# Nanobody swaps against a Pseudomonadota restriction endonuclease

An exposed beta strand poses a mixed chemical problem: its backbone offers hydrogen bonds that demand precise geometry, while the greasy and polar side chains around it need suitable neighbours. Here a nanobody faces such a site, bordered by loops and a helix, on a restriction endonuclease from Pseudomonadota. All structures and binding outcomes below are computed, and none has been measured.

Target sequence: MKTKTQYIAPMSLWLVVRKRYNERGLFIEPAWVGVGDGKHDGPAIFTSRILAGIYAHMRNKYYASDDSNNWGIISLQKFDLLQHVRACNGKLFCMMTFGFSFEDAHSIIVKTGAPRIRYVPLPFEPPADTDEITFLFNQWAFDFIRNELRSIGLPKYEEELEAIDELSDDEFEATLKLAISRVNVCREPTERDKSLWGVYSPSHEAWISGDEIPCTSPDEHSARMMH

Starting nanobody: EVQVVESGGGLVQPGGSLRLSCAASGFDFDNDESLLAWYRQAPGNQHERVAIISARGLTSYRDSVKGRFTISRDNAKNTGYLQMNSLKSEDTAVYYCATSQNGVLTTYKSLGYWGQGTQVTVSS

Numbering runs sequentially along each chain, without an antibody scheme. In the binder's CDR3, G103 and L105 pair backbone to backbone with target L136 and T134, while CDR1, CDR2 and framework R49 add side-chain contacts. Each design is built on and compared with the reference, meaning the best design so far.

## Design 1: I52D

With I52D, the binder is predicted to grip the target far worse. In the reference, CDR2's I52 rests against target T134, but the variant has no reliable placement. Aspartate probably pays heavily for shedding water beside an uncharged partner.

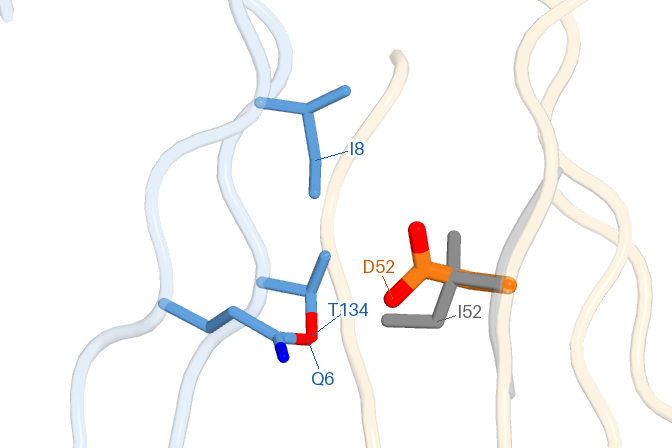
I52D overlaid on the reference pose, with the old side chain gray, the new one orange, and target Q6, I8 and T134 blue. Each close-up shows one of several predicted models, with close polar atoms joined by dashes; the text goes by what most predictions agree on, which may be fewer bonds.

## Design 2: L35F

Against the reference, L35F is predicted to leave a much poorer binder. CDR1's L35 makes a hydrophobic contact with target L136, and no convincing complex emerges with phenylalanine. Both residues are greasy, so the ring's size or shape is the likely problem.

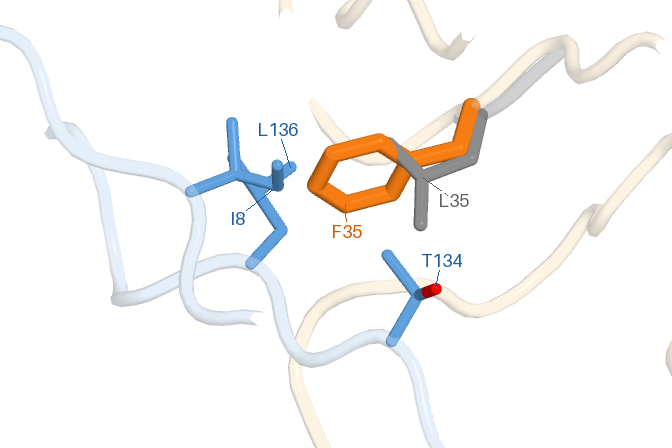
L35F overlaid on the reference pose, with target I8, T134 and L136.

## Design 3: S60G

The S60G variant looks, in the model, like a far worse binder. CDR2's S60 hydrogen-bonds to target Q6, whereas the variant's binding mode is unresolved. Glycine removes the hydroxyl and loosens the backbone, and either could matter.

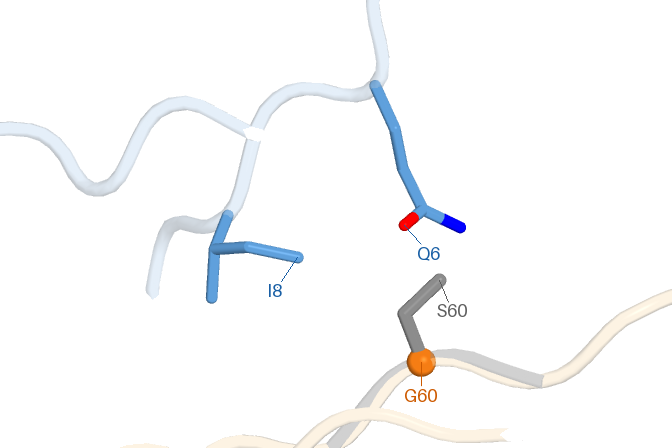
S60G overlaid on the reference pose, near target Q6 and I8.

## Design 4: R56Q and G103M

After R56Q and G103M, the binder is expected to show a large loss in affinity. Binder R56 lies against target Q139 and forms a salt bridge with D143, which neutral glutamine cannot keep. Methionine may also crowd the backbone pairing of binder G103 with target L136. The complex is uncertain, and the two effects cannot be separated.

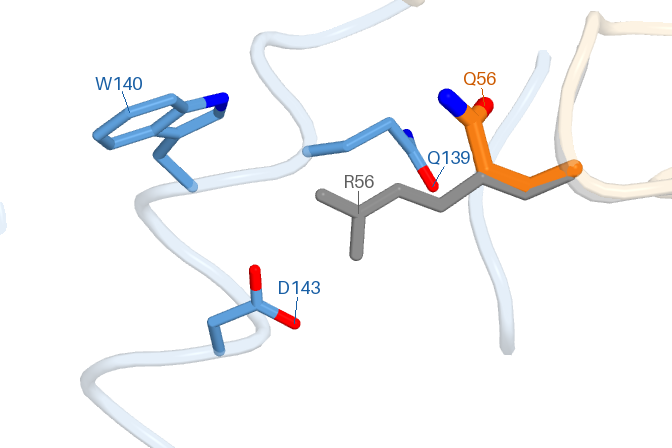
R56Q overlaid on the reference pose, with target Q139, W140 and D143.

## Design 5: D32I and L105H

According to the prediction, D32I and L105H make the binder much worse at holding the target, with no dependable pose. Binder D32 only grazes target L136, Q139 and W140, while binder L105 pairs with target T134. Histidine retains the necessary backbone atoms but might shift the loop, although D32I could also be responsible.

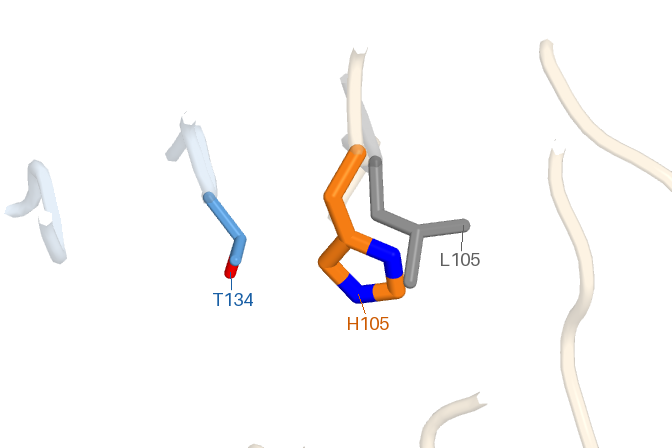
L105H overlaid on the reference pose, beside target T134.

## Design 6: V104F and T107N

With V104F and T107N, the modelled grip improves, and both swaps enter the reference. Binder V104 touches target P127, I133 and F135; phenylalanine keeps these and reaches F124, E125 and P126. Binder position 107 skims target E132 before and after, while binder L111 eases off target P127. An aromatic ring suits prolines and phenylalanines, making V104F a plausible contributor, though it is not tested alone.

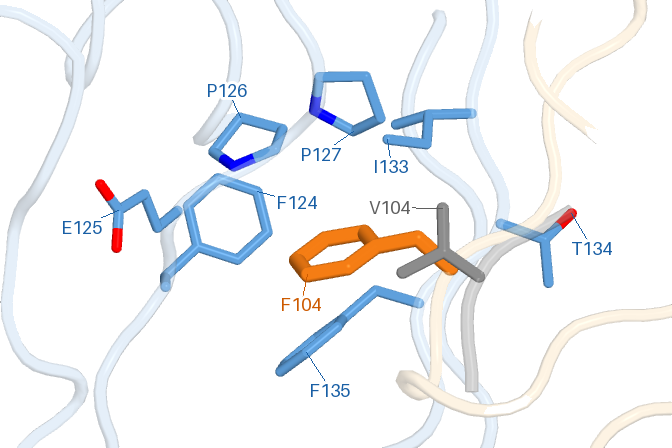
V104F among target F124, E125, P126, P127, I133, T134 and F135.

## Design 7: E33M and L111H

Compared with the reference, E33M and L111H are predicted to give a better binder, and both carry forward. Binder position 33 trades a hydrogen bond to target N138 for packing against it. Binder H111 settles against target P127, which leucine only brushes in the previous design. Either snugger fit could explain the gain.

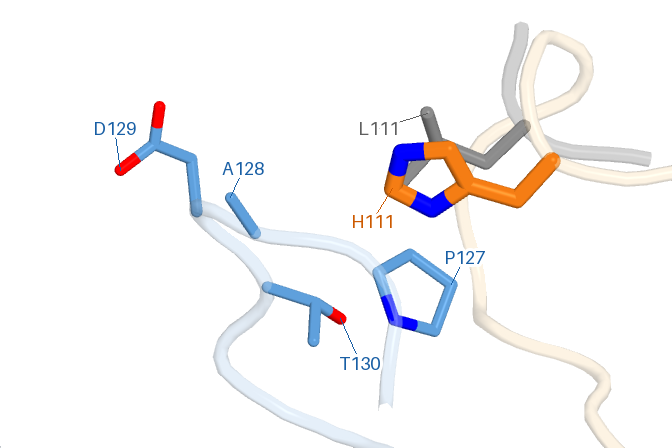
L111H beside target P127, A128, D129 and T130.

## Design 8: L58K

The L58K variant looks like a worse binder in the prediction. CDR2's L58 covers target I8, A9 and P10, while lysine retains only I8. A flexible, charged chain probably fits this nonpolar patch less well than branched leucine.

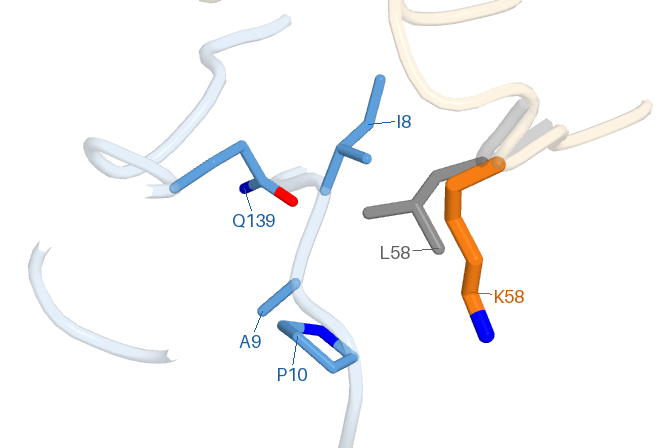
L58K with target I8, A9, P10 and Q139.

## Design 9: D32F and L58F

After D32F and L58F, computed affinity falls steeply. Binder F32 gains packing against target W140, but binder F58 loses target A9 and P10, keeping I8. The same contacts disappear with lysine, suggesting that shape matters at 58 as well as hydrophobicity. D32F may still share the blame.

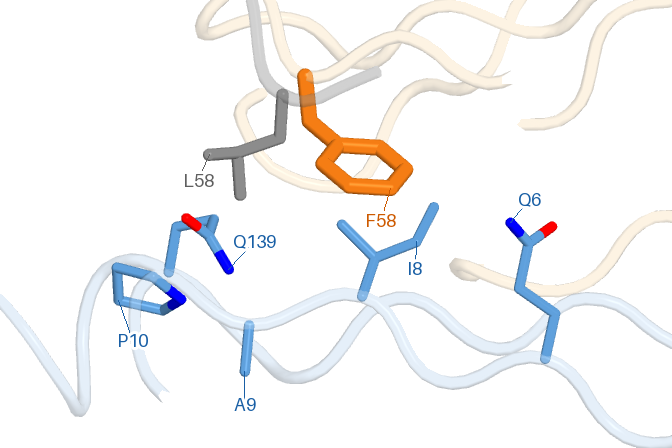
L58F with target Q6, I8, A9, P10 and Q139.

## Design 10: M33W

By the prediction, M33W makes the binder worse at holding the target. Methionine and tryptophan both lie against target N138, so the contacts do not explain the drop. The rigid indole may simply be harder to accommodate.

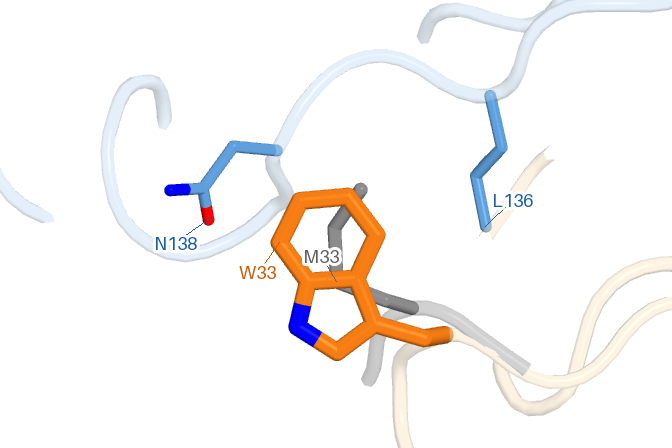
M33W beside target L136 and N138.

## Design 11: S60L and F104D

With S60L and F104D, the predicted grip is far weaker, and the binder finds no trustworthy placement. Leucine lacks the hydroxyl that binder S60 offers target Q6. Aspartate replaces the ring lying among target F124, P127 and F135 with a small, charged group. Both changes look costly, in unknown proportions.

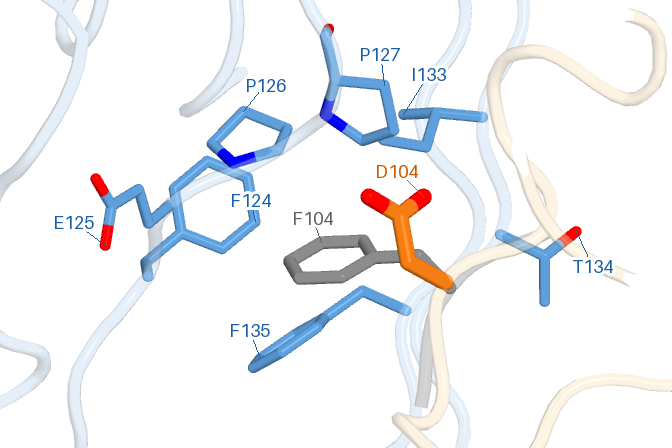
F104D overlaid on the reference pose, with target F124 to P127 and I133 to F135.

## Design 12: R56K and Y108D

Against the reference, R56K and Y108D are predicted to leave a poorer binder. Lysine keeps the charge but only grazes target D143, losing the salt bridge and the Q139 packing, perhaps because it is shorter. Binder Y108, by now resting on target T130, becomes an aspartate with no lasting contact. Its charge may also be unwelcome near this acidic target loop.

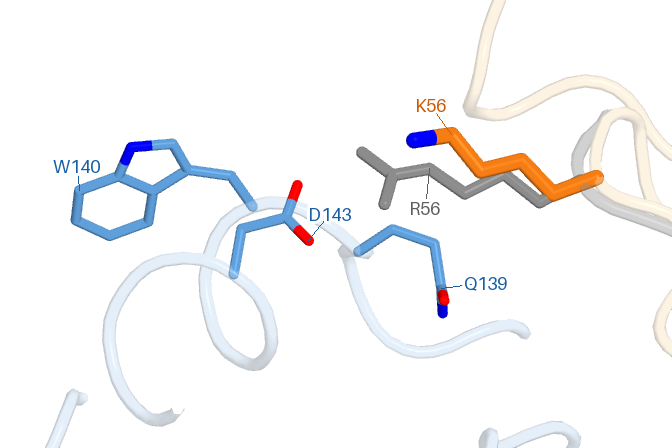
R56K with target Q139, W140 and D143.

## Design 13: T106L

The T106L variant is modelled as a far worse binder. Binder T106 touches target I133, and leucine adds P127 and T130, while binder Y108 loses its packing on target T130. These contacts alone do not explain so large a fall. The bulkier side chain might distort CDR3.

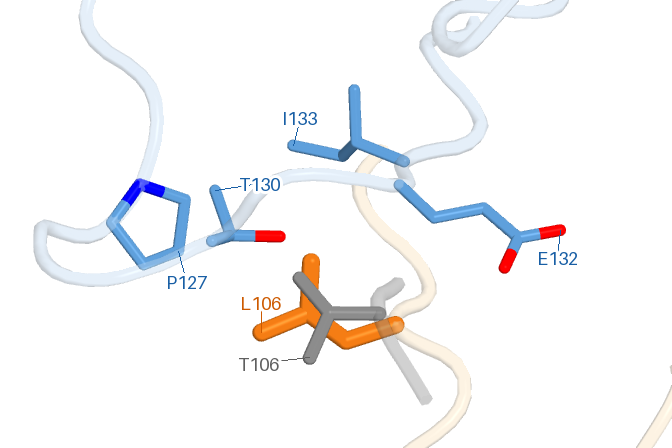
T106L among target P127, T130, E132 and I133.

## Design 14: M33G and F104E

After M33G and F104E, expect a large loss in affinity, with no well-defined complex. Glycine removes the side chain that meets target N138, and glutamate brings charge to the largely nonpolar patch around target F135. This echoes F104D, although neither acidic swap is tested alone.

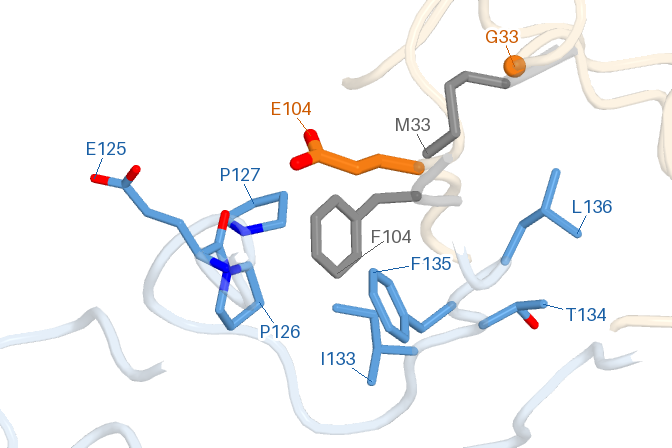
F104E and M33G overlaid on the reference pose, with target E125 to P127 and I133 to L136.

## Design 15: D32S and L105D

According to the model, D32S and L105D make the binder much worse at holding the target. In the reference, binder D32 is peripheral and L105 bonds to the backbone of target T134; the variant's contacts are uncertain. Aspartate is a poor strand former and might upset that pairing, but a contribution from D32S cannot be excluded.

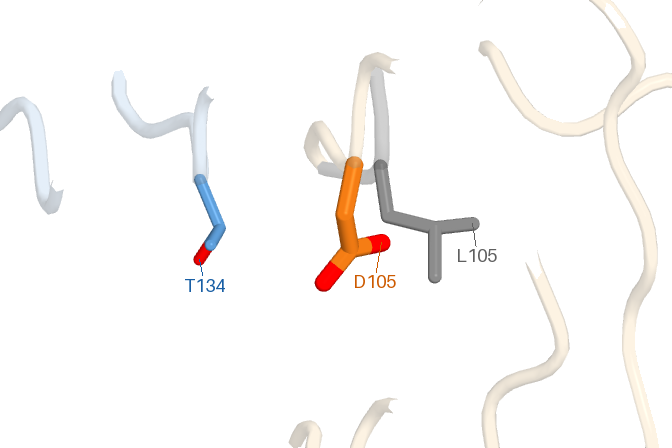
L105D beside target T134.

## Design 16: Y108V

With Y108V, the binder is predicted to grip better, and this becomes the reference. Valine gives up tyrosine's packing on target T130, only brushing it and D129. Meanwhile, binder H111 gains a hydrogen bond to the backbone of target A128 and packs against T130. The smaller residue seems to make room for the histidine.

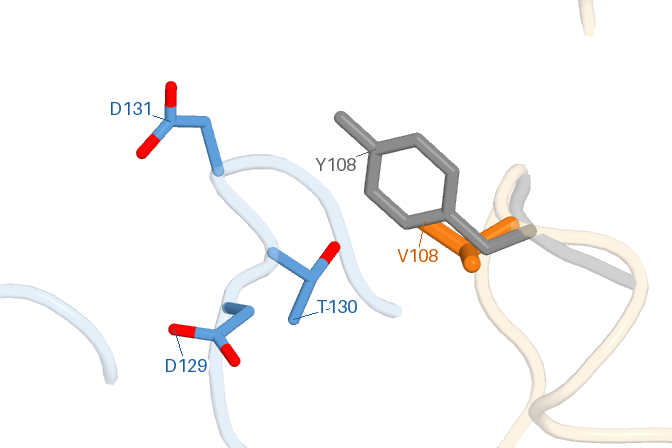
Y108V near target D129, T130 and D131.

## Design 17: I52V

Relative to the reference, I52V is predicted to give a better binder, and it is kept. Valine preserves the contact with target T134 using one less carbon. Elsewhere, binder S60 gains packing against target Q6, and binder T106 against target P127. Trimming this side chain while keeping it nonpolar may let the surfaces sit closer.

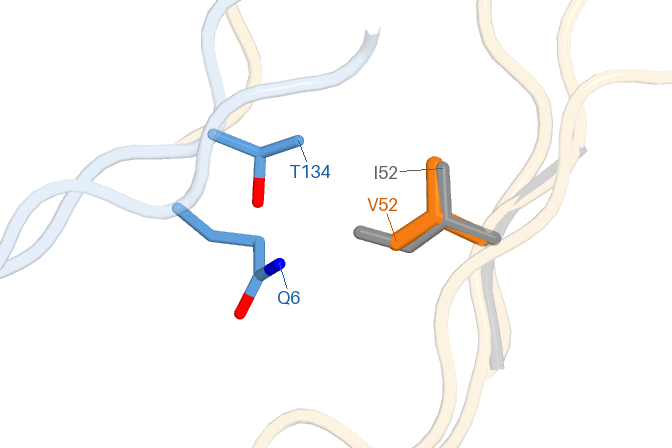
I52V with target Q6 and T134.

## What this target wants from a binder

Design 17 is the best overall and is predicted to bind far better than the start. It carries E33M, I52V, V104F, T107N, Y108V and L111H.

Final sequence: EVQVVESGGGLVQPGGSLRLSCAASGFDFDNDMSLLAWYRQAPGNQHERVAVISARGLTSYRDSVKGRFTISRDNAKNTGYLQMNSLKSEDTAVYYCATSQNGFLTNVKSHGYWGQGTQVTVSS

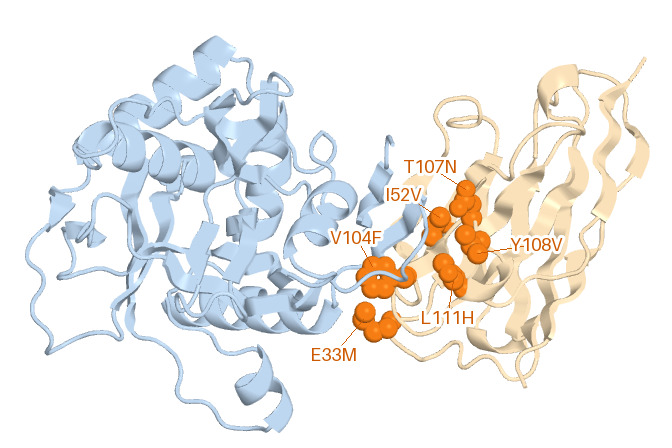
The whole final complex, with the target pale blue, the binder pale orange and side chains that differ from the start as orange spheres.

The predictions favor a CDR3 that pairs with the target strand through G103 and L105 and lays aromatic F104 across the proline and phenylalanine patch. Nearby, they prefer compact T106 and V108, with H111 meeting the target loop. Binder T106 ends up touching the same target residues as the poorly ranked leucine, so fit appears to matter beyond which residues touch.

Elsewhere on the binder, the favored side chains are moderately sized and nonpolar: M33 against target N138, L35 against target L136, V52 against target T134, and L58 over target I8 to P10. Polar partners complete the interface, with binder S60 bonding to target Q6, and binder R56 and the unvaried R49 forming salt bridges with target D143 and E132, respectively.

The single swaps argue against charge at binder positions 52 and 58, extra bulk at 33, 35 and 106, and glycine at 60. Less directly, the paired swaps argue against acids at 104, 105 and 108, and against replacing binder R56 or G103.